# Replacements in a nanobody against a DUF86 domain-containing protein

Target, a DUF86 domain-containing protein: MPSREFELRIQDMLTEIEVVEDTVKDLNFETFAQNQQALRVILYGLAVIGEAVAKTIDELETQDSNIPWRQIRGLRNMVIHEYFRVDLVLIWQTIQEDLPMLKESLLHIQNNLRDTK

Starting nanobody binder, numbered sequentially along the chain: QVQLQESGGGLVQAGGSLRLSCAASGRILLGFDMGWFRKAPGKEREFVAAIAWFDGSTYYADSVKGRFAFSRDNAKNTVYLQMNSLKPEDTAVYYCVANEDFLIEDLIAGRDVYWGQGTQVTVSS

This is the structural model for those sequences.
Amino acid sequence: MPSREFELRIQDMLTEIEVVEDTVKDLNFETFAQNQQALRVILYGLAVIGEAVAKTIDELETQDSNIPWRQIRGLRNMVIHEYFRVDLVLIWQTIQEDLPMLKESLLHIQNNLRDTK
Amino acid sequence: QVQLQESGGGLVQAGGSLRLSCAASGRILLGFDMGWFRKAPGKEREFVAAIAWFDGSTYYADSVKGRFAFSRDNAKNTVYLQMNSLKPEDTAVYYCVANEDFLIEDLIAGRDVYWGQGTQVTVSS
């Protein structure tokens, strides 16, 4: 039961990461900061990732103890902030520098679950 | 693991000023809600100030309002506590705190926070 729900949450997170990546792939910081629609997609995607982590955090910590899952879980609280009050430099840095590392960890976890079946 | 490094403590005369800083390092994906607590001899730890990561909102204990100012350097994941008009009652070990859940009320209550090692502030009369 945890493995089925856990696998679905991993896929949900991977799906949201890909949406965020697609949303920013042709942007730079200046165009990102002025694109209200992109900002909403990104903030929602990060919050969805945070909620998925919240639902699965005990197993995630078992699967990869090097990822700061508690901080990623905290993203779920980001939806209570208005997008123009969020520090856009920090969001941009997260997308460019940290999101790829998270994606690779999630892919690795997903492959390990398939290999143990 | 998140590490918090305080600096800027020291000895100062009453009415003087100090500036504390705290840098967060380690496995950081985002910033943190950040804050300061203090512990004076014979007293329990008490909340001093906090800053919310997502919007930079600041919060202060009543005993320091108007004298202390909290700010951050977004590029360095570093926060500063400017302490002005210091009183002997401000003498304490000051601890930097960070919360990764982005729930500022938990940080203010000292729940689910990382703690720094502390830096001594001594205000002579």

All structures, and all judgments of whether binding rises, falls or holds, are computed rather than measured.

## Round 1: D101S/L103F

Problem: Does predicted binding get worse or better with D101S/L103F in CDR3?

Solution: Worse, most likely. Binder D101 originally forms a salt bridge with target R73, and binder L103 rests against target N77. The variant cannot be placed reliably, so its contacts offer no explanation. The starting design remains the parent sequence.

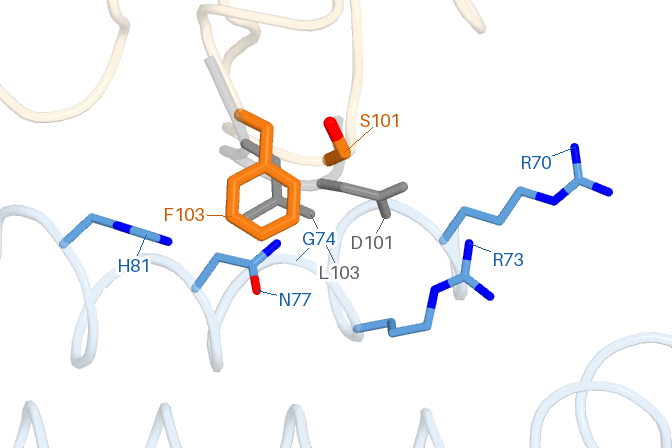
D101S/L103F near target R73 and N77, with old side chains gray, new ones orange and target residues blue. Throughout, dashed lines are the polar contacts of just the one model drawn; a bond that most other predictions lack is treated as absent in the text.

## Round 2: F32L/F54Y

Problem: How does F32L/F54Y, in CDR1 and CDR2, compare with the parent sequence in predicted affinity?

Solution: It matches closely and is not kept. Binder L32 gives up the contact with target Q71. Binder Y54 lies against target E82, whereas phenylalanine met target M78 and H81 and shared a backbone hydrogen bond with D87. The tie could conceal opposing effects.

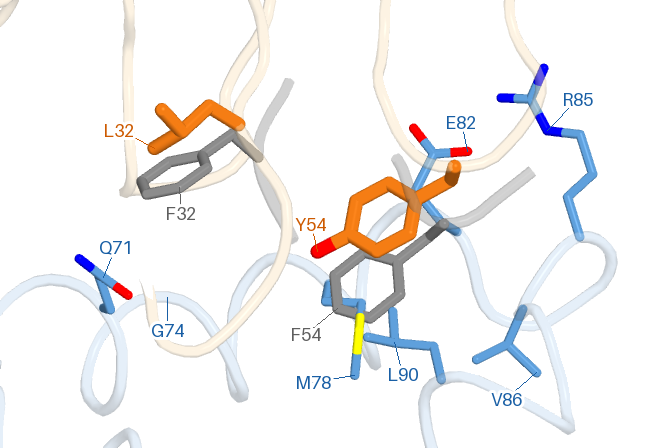
F32L/F54Y with target Q71, M78 and E82.

## Round 3: D55S/F102G

Problem: How does predicted affinity change with D55S/F102G, in CDR2 and CDR3?

Solution: It rises, and both replacements carry forward. Binder S55 stays against target R85 without aspartate's salt bridge. Binder G102 only grazes target G74, where phenylalanine rested, and binder D101 loses its bridge to target R73. Meanwhile, binder L29 gains target M101, and binder L30 gains target I72 and D98. This added packing may outweigh the lost charge pairs.

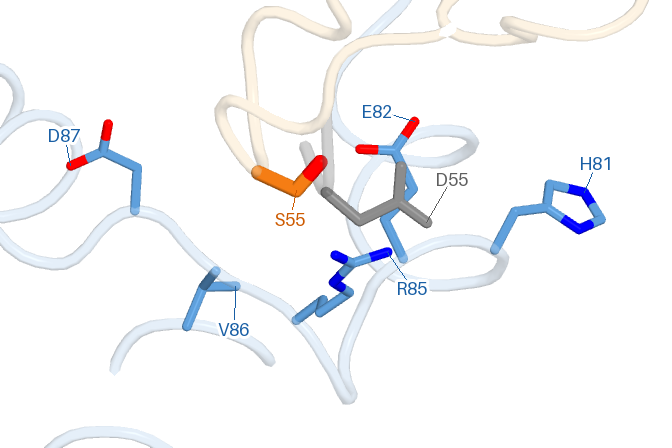
D55S beside target E82 and R85.

## Round 4: D101Y

Problem: If I introduce D101Y, does predicted binding go down?

Solution: Yes, it drops sharply, and the parent sequence stands. The backbone of binder D101 hydrogen bonds to target N77, while the variant has no dependable pose. This parent already lacks the salt bridge, so one guess is that the bulky ring fits poorly.

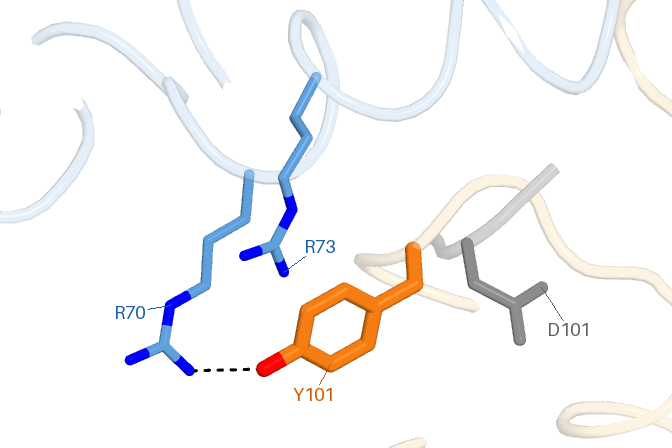
D101Y near target R70 and R73.

## Round 5: S55H

Problem: Would S55H hurt the binder's predicted grip on the target?

Solution: Yes, binding is expected to weaken, so serine stays. Binder H55 retains the contact with target R85 and adds packing and a hydrogen bond with E82. However, binder R27 loses target S65, N66 and Q71. A larger residue in CDR2 may shift the binder at CDR1's expense.

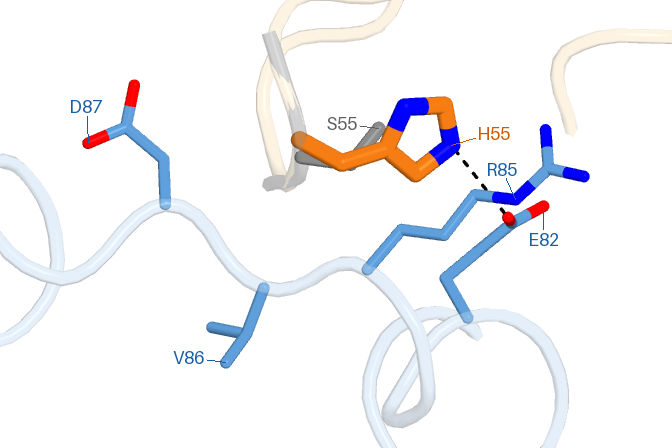
S55H beside target E82 and R85.

## Round 6: L30I/G102F

Problem: Is modelled binding worse or better with L30I/G102F, in CDR1 and CDR3?

Solution: Far better, most likely. Binder I30 keeps leucine's backbone hydrogen bond to target Q71 and its contacts with L75 and D98, while trading packing on I72 for Q71. The restored binder F102 covers target Q71 and G74, where the missing side chain plausibly leaves room for a ring.

Salt bridges also form from binder R27 to target E61 and from binder D101 to target R73. Neither replacement can take sole credit. The parent sequence now carries L30I/D55S.

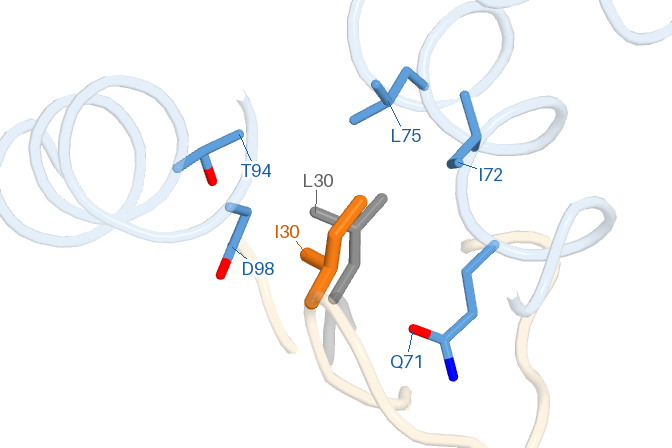
L30I among target Q71, I72, L75 and D98.

## Round 7: F54P

Problem: How does the predicted affinity of F54P compare with that of the parent sequence?

Solution: It falls far short, so phenylalanine stays. Binder F54 sits against target L75, M78 and I91 and bonds to the backbone of D87. Proline touches target M78, V86 and L90 but loses the rest. Its small ring and lack of a backbone NH probably suit this hydrophobic site poorly.

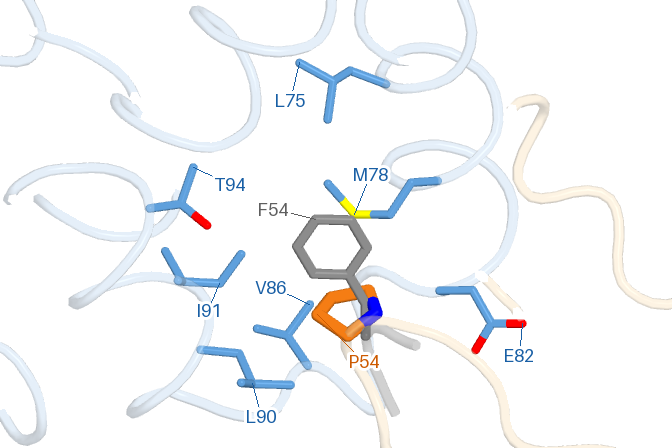
F54P among target L75, M78, V86 and I91.

## Round 8: R27S/G31W

Problem: What happens to predicted affinity with R27S/G31W in CDR1?

Solution: It holds steady, and the pair is not kept. Binder S27 hydrogen bonds to target Q71 but lacks arginine's bridge to E61. Where glycine only brushed target Q71, binder W31 spreads over target Q71, I72, L75, T94 and D98. Binder I30 loses target Q71 and L75, suggesting that tryptophan partly takes over surface already in use.

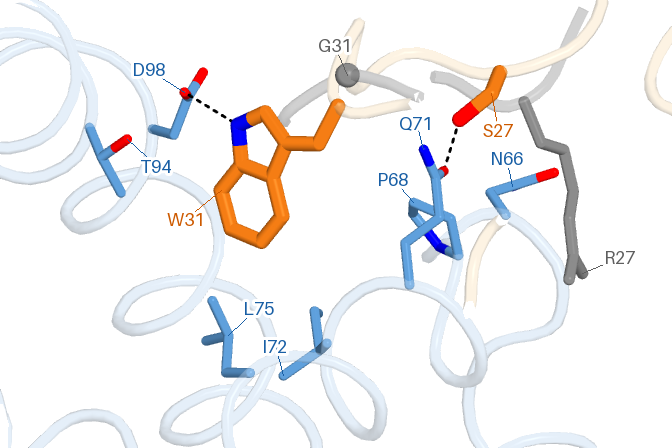
R27S/G31W with target P68, Q71, L75 and D98.

## Round 9: R27K/D101Q

Problem: If I make R27K/D101Q, does computed binding drop?

Solution: No, it holds, and the parent sequence is unchanged. Binder K27 keeps the hydrogen bond to target S65 but loses the bridge to E61. Binder Q101 keeps its backbone bond to target N77 but loses the bridges to R70 and R73. A new bridge from binder D112 to target R70 may partly compensate.

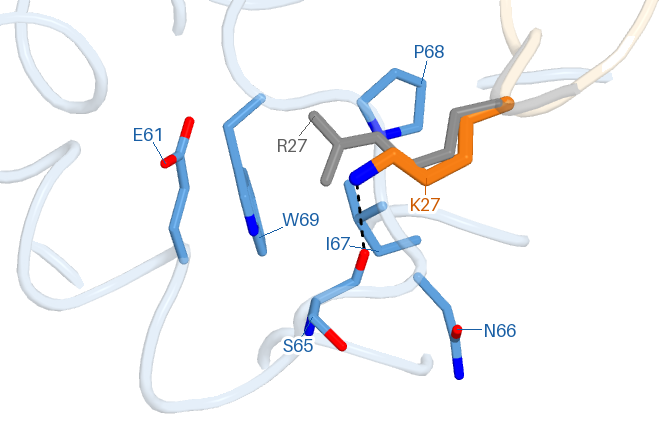
R27K near target E61, S65 and P68.

## Round 10: L29S/F54Y

Problem: Would L29S/F54Y loosen the binder's modelled hold?

Solution: No, binding is predicted to stay level, and neither replacement is kept. Binder S29 gives up leucine's packing with target P68, I72, D98 and M101, though binder I28 picks up the last. Binder Y54 preserves phenylalanine's contacts and adds target L90 and a hydrogen bond to T94. Gains and losses may cancel.

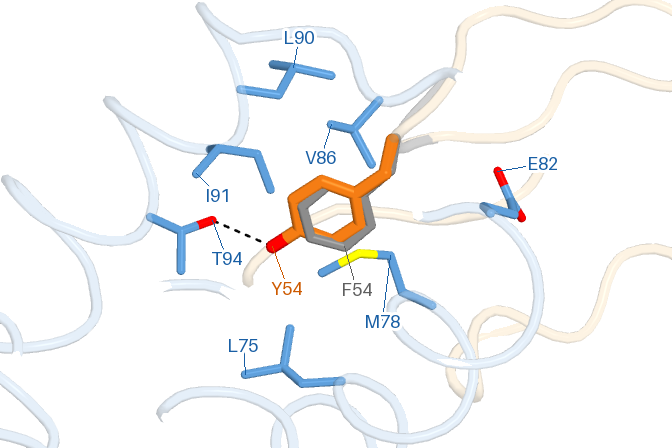
F54Y among target L75, M78, L90 and T94.

## Round 11: F32W/D101K

Problem: Does F32W/D101K make predicted binding worse or better?

Solution: Much worse, most likely, and the parent sequence stands. Binder W32 still touches target Q71. Binder K101 retains the backbone bond to target N77, but puts a positive charge where aspartate paired with target R70 and R73. Repulsion is a plausible cause, although tryptophan's bulk may contribute, since neighbouring CDR1 contacts also disappear.

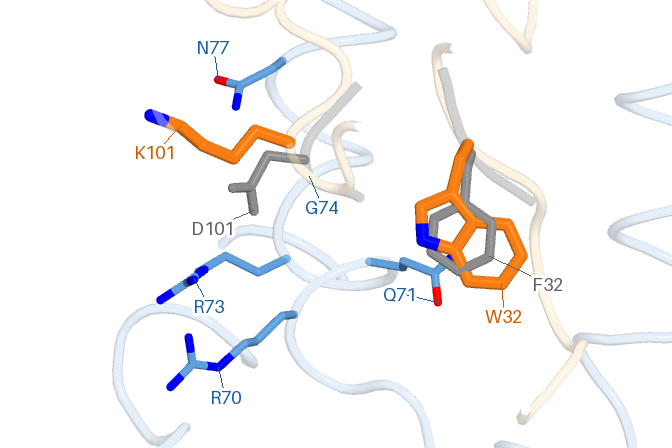
F32W/D101K with target R70, Q71 and R73.

## Round 12: F54I

Problem: Where does F54I stand against the parent sequence in computed affinity?

Solution: Far below it, so the replacement is dropped. Binder I54 keeps the backbone bond to target D87 and touches M78 and V86, but loses L75 and I91. That bond therefore seems insufficient, and a short, branched hydrophobe apparently cannot match an aromatic ring's reach.

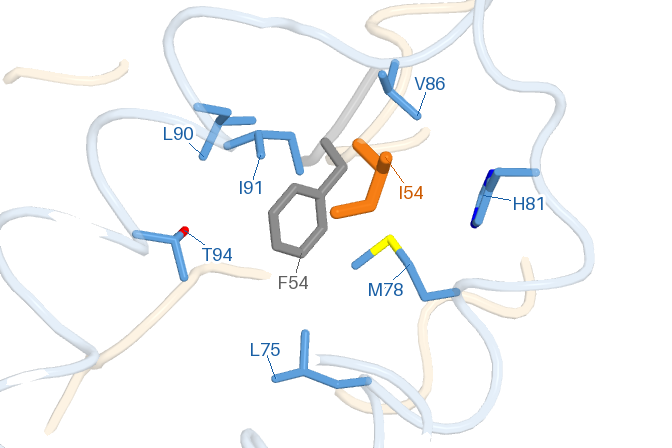
F54I among target L75, M78, V86 and I91.

## Round 13: F32L

Problem: What change in predicted affinity results from F32L alone?

Solution: It rises, and F32L joins the parent sequence. Binder L32 only skims target Q71, against which phenylalanine lay, while binder E100 gains a hydrogen bond to that glutamine. The smaller side chain may make room for this polar contact. In round 2, F54Y or the different parent may have masked the benefit.

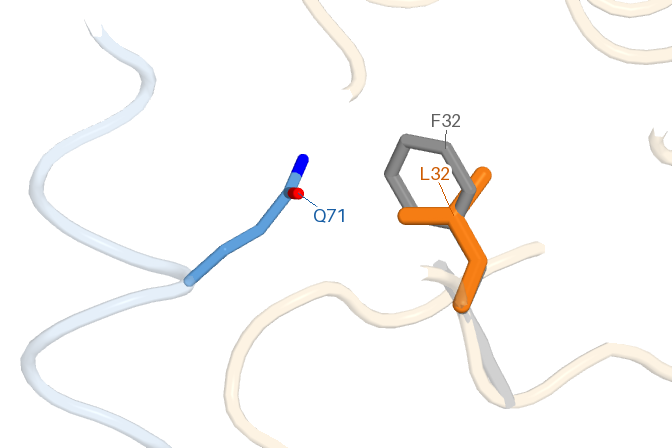
F32L beside target Q71.

## Round 14: S55R

Problem: If I introduce S55R, does modelled binding go down?

Solution: Yes, it drops, so serine stays. Binder S55 hydrogen bonds to target E82 and touches R85. Arginine lies against both but loses the hydrogen bond, and its positive charge sits near that of target R85, which probably repels it.

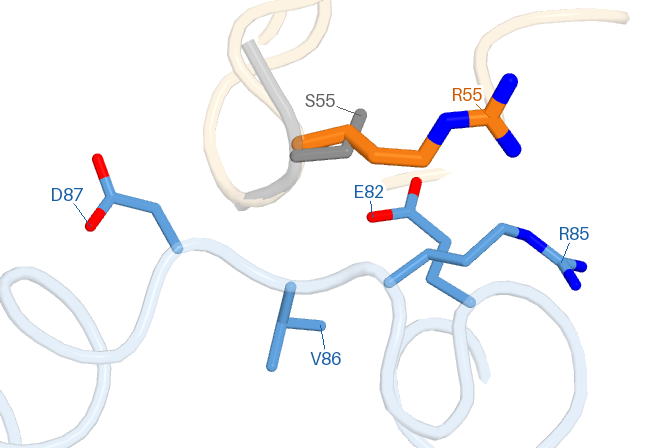
S55R beside target E82 and R85.

## Round 15: F54R/E100Q

Problem: Would F54R/E100Q, in CDR2 and CDR3, hurt the predicted grip?

Solution: Yes, binding is expected to weaken greatly, and the pair is discarded. In the parent sequence, binder F54 nestles among target L75, M78, L90 and I91, and binder E100 forms a salt bridge with target R70. No trustworthy pose emerges for the variant. Burying a charge or losing the bridge could each be costly, but both explanations are conjecture.

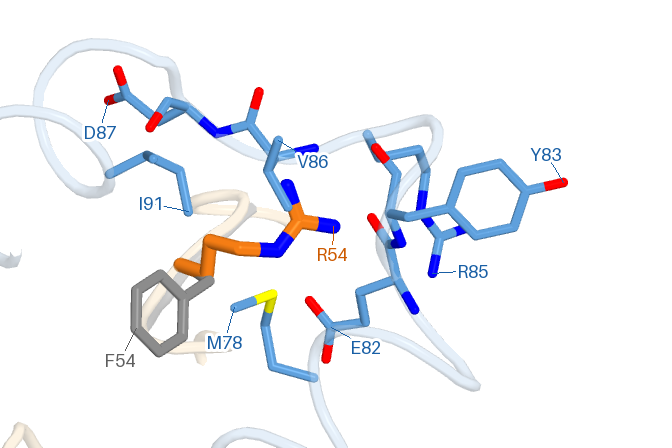
F54R, with the variant laid onto the parent's pose, near target M78, D87 and I91.

## Round 16: L29Y

Problem: Is computed binding worse or better with L29Y in CDR1?

Solution: Worse, most likely, so leucine stays. Binder Y29 keeps target P68 and M101 and adds I67, but loses D98 and the backbone bond to Q71. Binder R27 also slips off target P68. The larger ring may push the loop out of position.

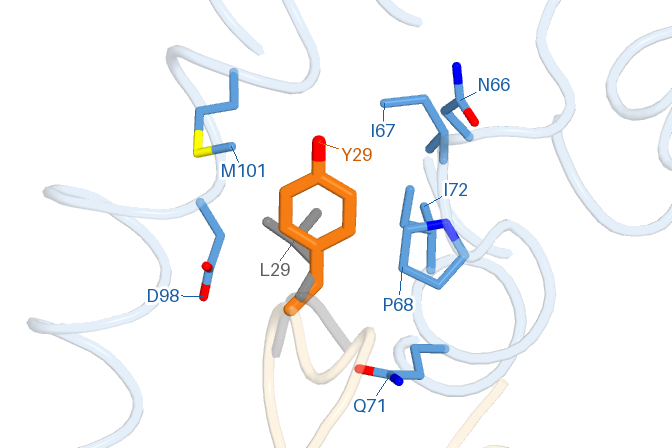
L29Y among target I67, P68, D98 and M101.

## Round 17: S55G/F102G

Problem: How does S55G/F102G compare with the parent sequence in modelled affinity?

Solution: It falls far short and is not kept. Binder G55 loses the hydrogen bond to target E82, and binder G102 loses the ring that covered target Q71 and G74. Glycines may also loosen both loops. F102G was part of a predicted gain in round 3, so it cannot simply take the blame.

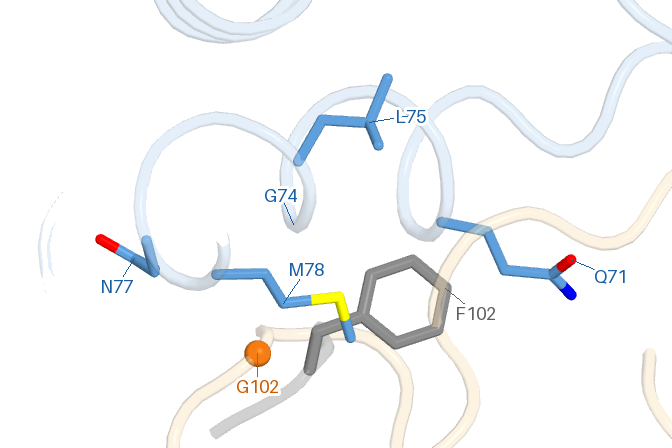
F102G near target Q71, G74 and N77.

## Round 18: F54Y/S55G

Problem: How does predicted affinity respond to F54Y/S55G?

Solution: It falls steeply, and the parent sequence stands. Binder Y54 leaves the hydrophobic patch and the backbone of target D87 to lie against and hydrogen bond with target R85. Binder G55 makes no lasting contact. Tyrosine was tolerated in rounds 2 and 10, so the neighbouring glycine may be what lets this loop slip.

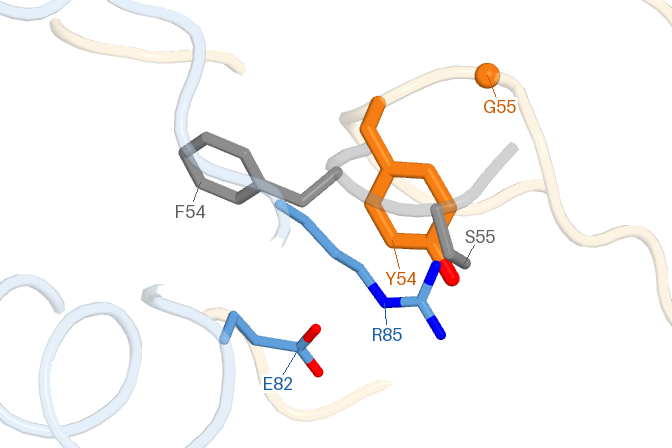
F54Y/S55G, with the old binder laid onto the new pose, beside target E82 and R85.

## What this target wants from a binder

The best design overall carries L30I/F32L/D55S. Its interface is confidently modelled, and it is predicted to bind far better than the start.

Final sequence: QVQLQESGGGLVQAGGSLRLSCAASGRILIGLDMGWFRKAPGKEREFVAAIAWFSGSTYYADSVKGRFAFSRDNAKNTVYLQMNSLKPEDTAVYYCVANEDFLIEDLIAGRDVYWGQGTQVTVSS

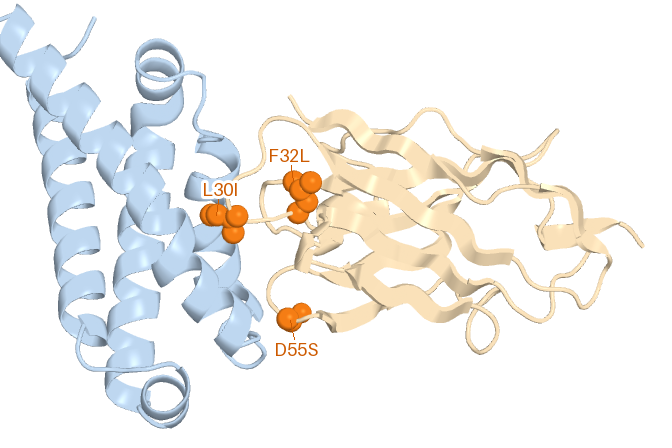
The whole final complex, with the target pale blue, the binder pale orange and the L30I/F32L/D55S side chains as orange spheres.

In CDR2, the predictions favor an aromatic ring at binder position 54, set among target L75, M78, L90 and I91 with a backbone bond to D87. Phenylalanine is the safest choice, while tyrosine depends on context. Binder position 55 does best with a small, polar serine beside target E82 and R85.

In CDR1, they favor aliphatic side chains: binder L29 against target P68 and M101, binder I30 against target I72 and L75, and leucine over phenylalanine at binder position 32. Binder R27 pairs with target E61, although some variants hold level without that bridge.

In CDR3, they favor acidic binder E100 and D101 facing the basic patch of target R70 and R73, with binder F102 over target G74. Neutral glutamine at binder position 101 is tolerated alongside R27K.

Within the binder, the predictions argue against proline or isoleucine at 54, histidine or arginine at 55, and tyrosine at 29 or 101. Arginine at 54, glycine at 55 and lysine at 101 also look risky, though each appears only alongside another replacement.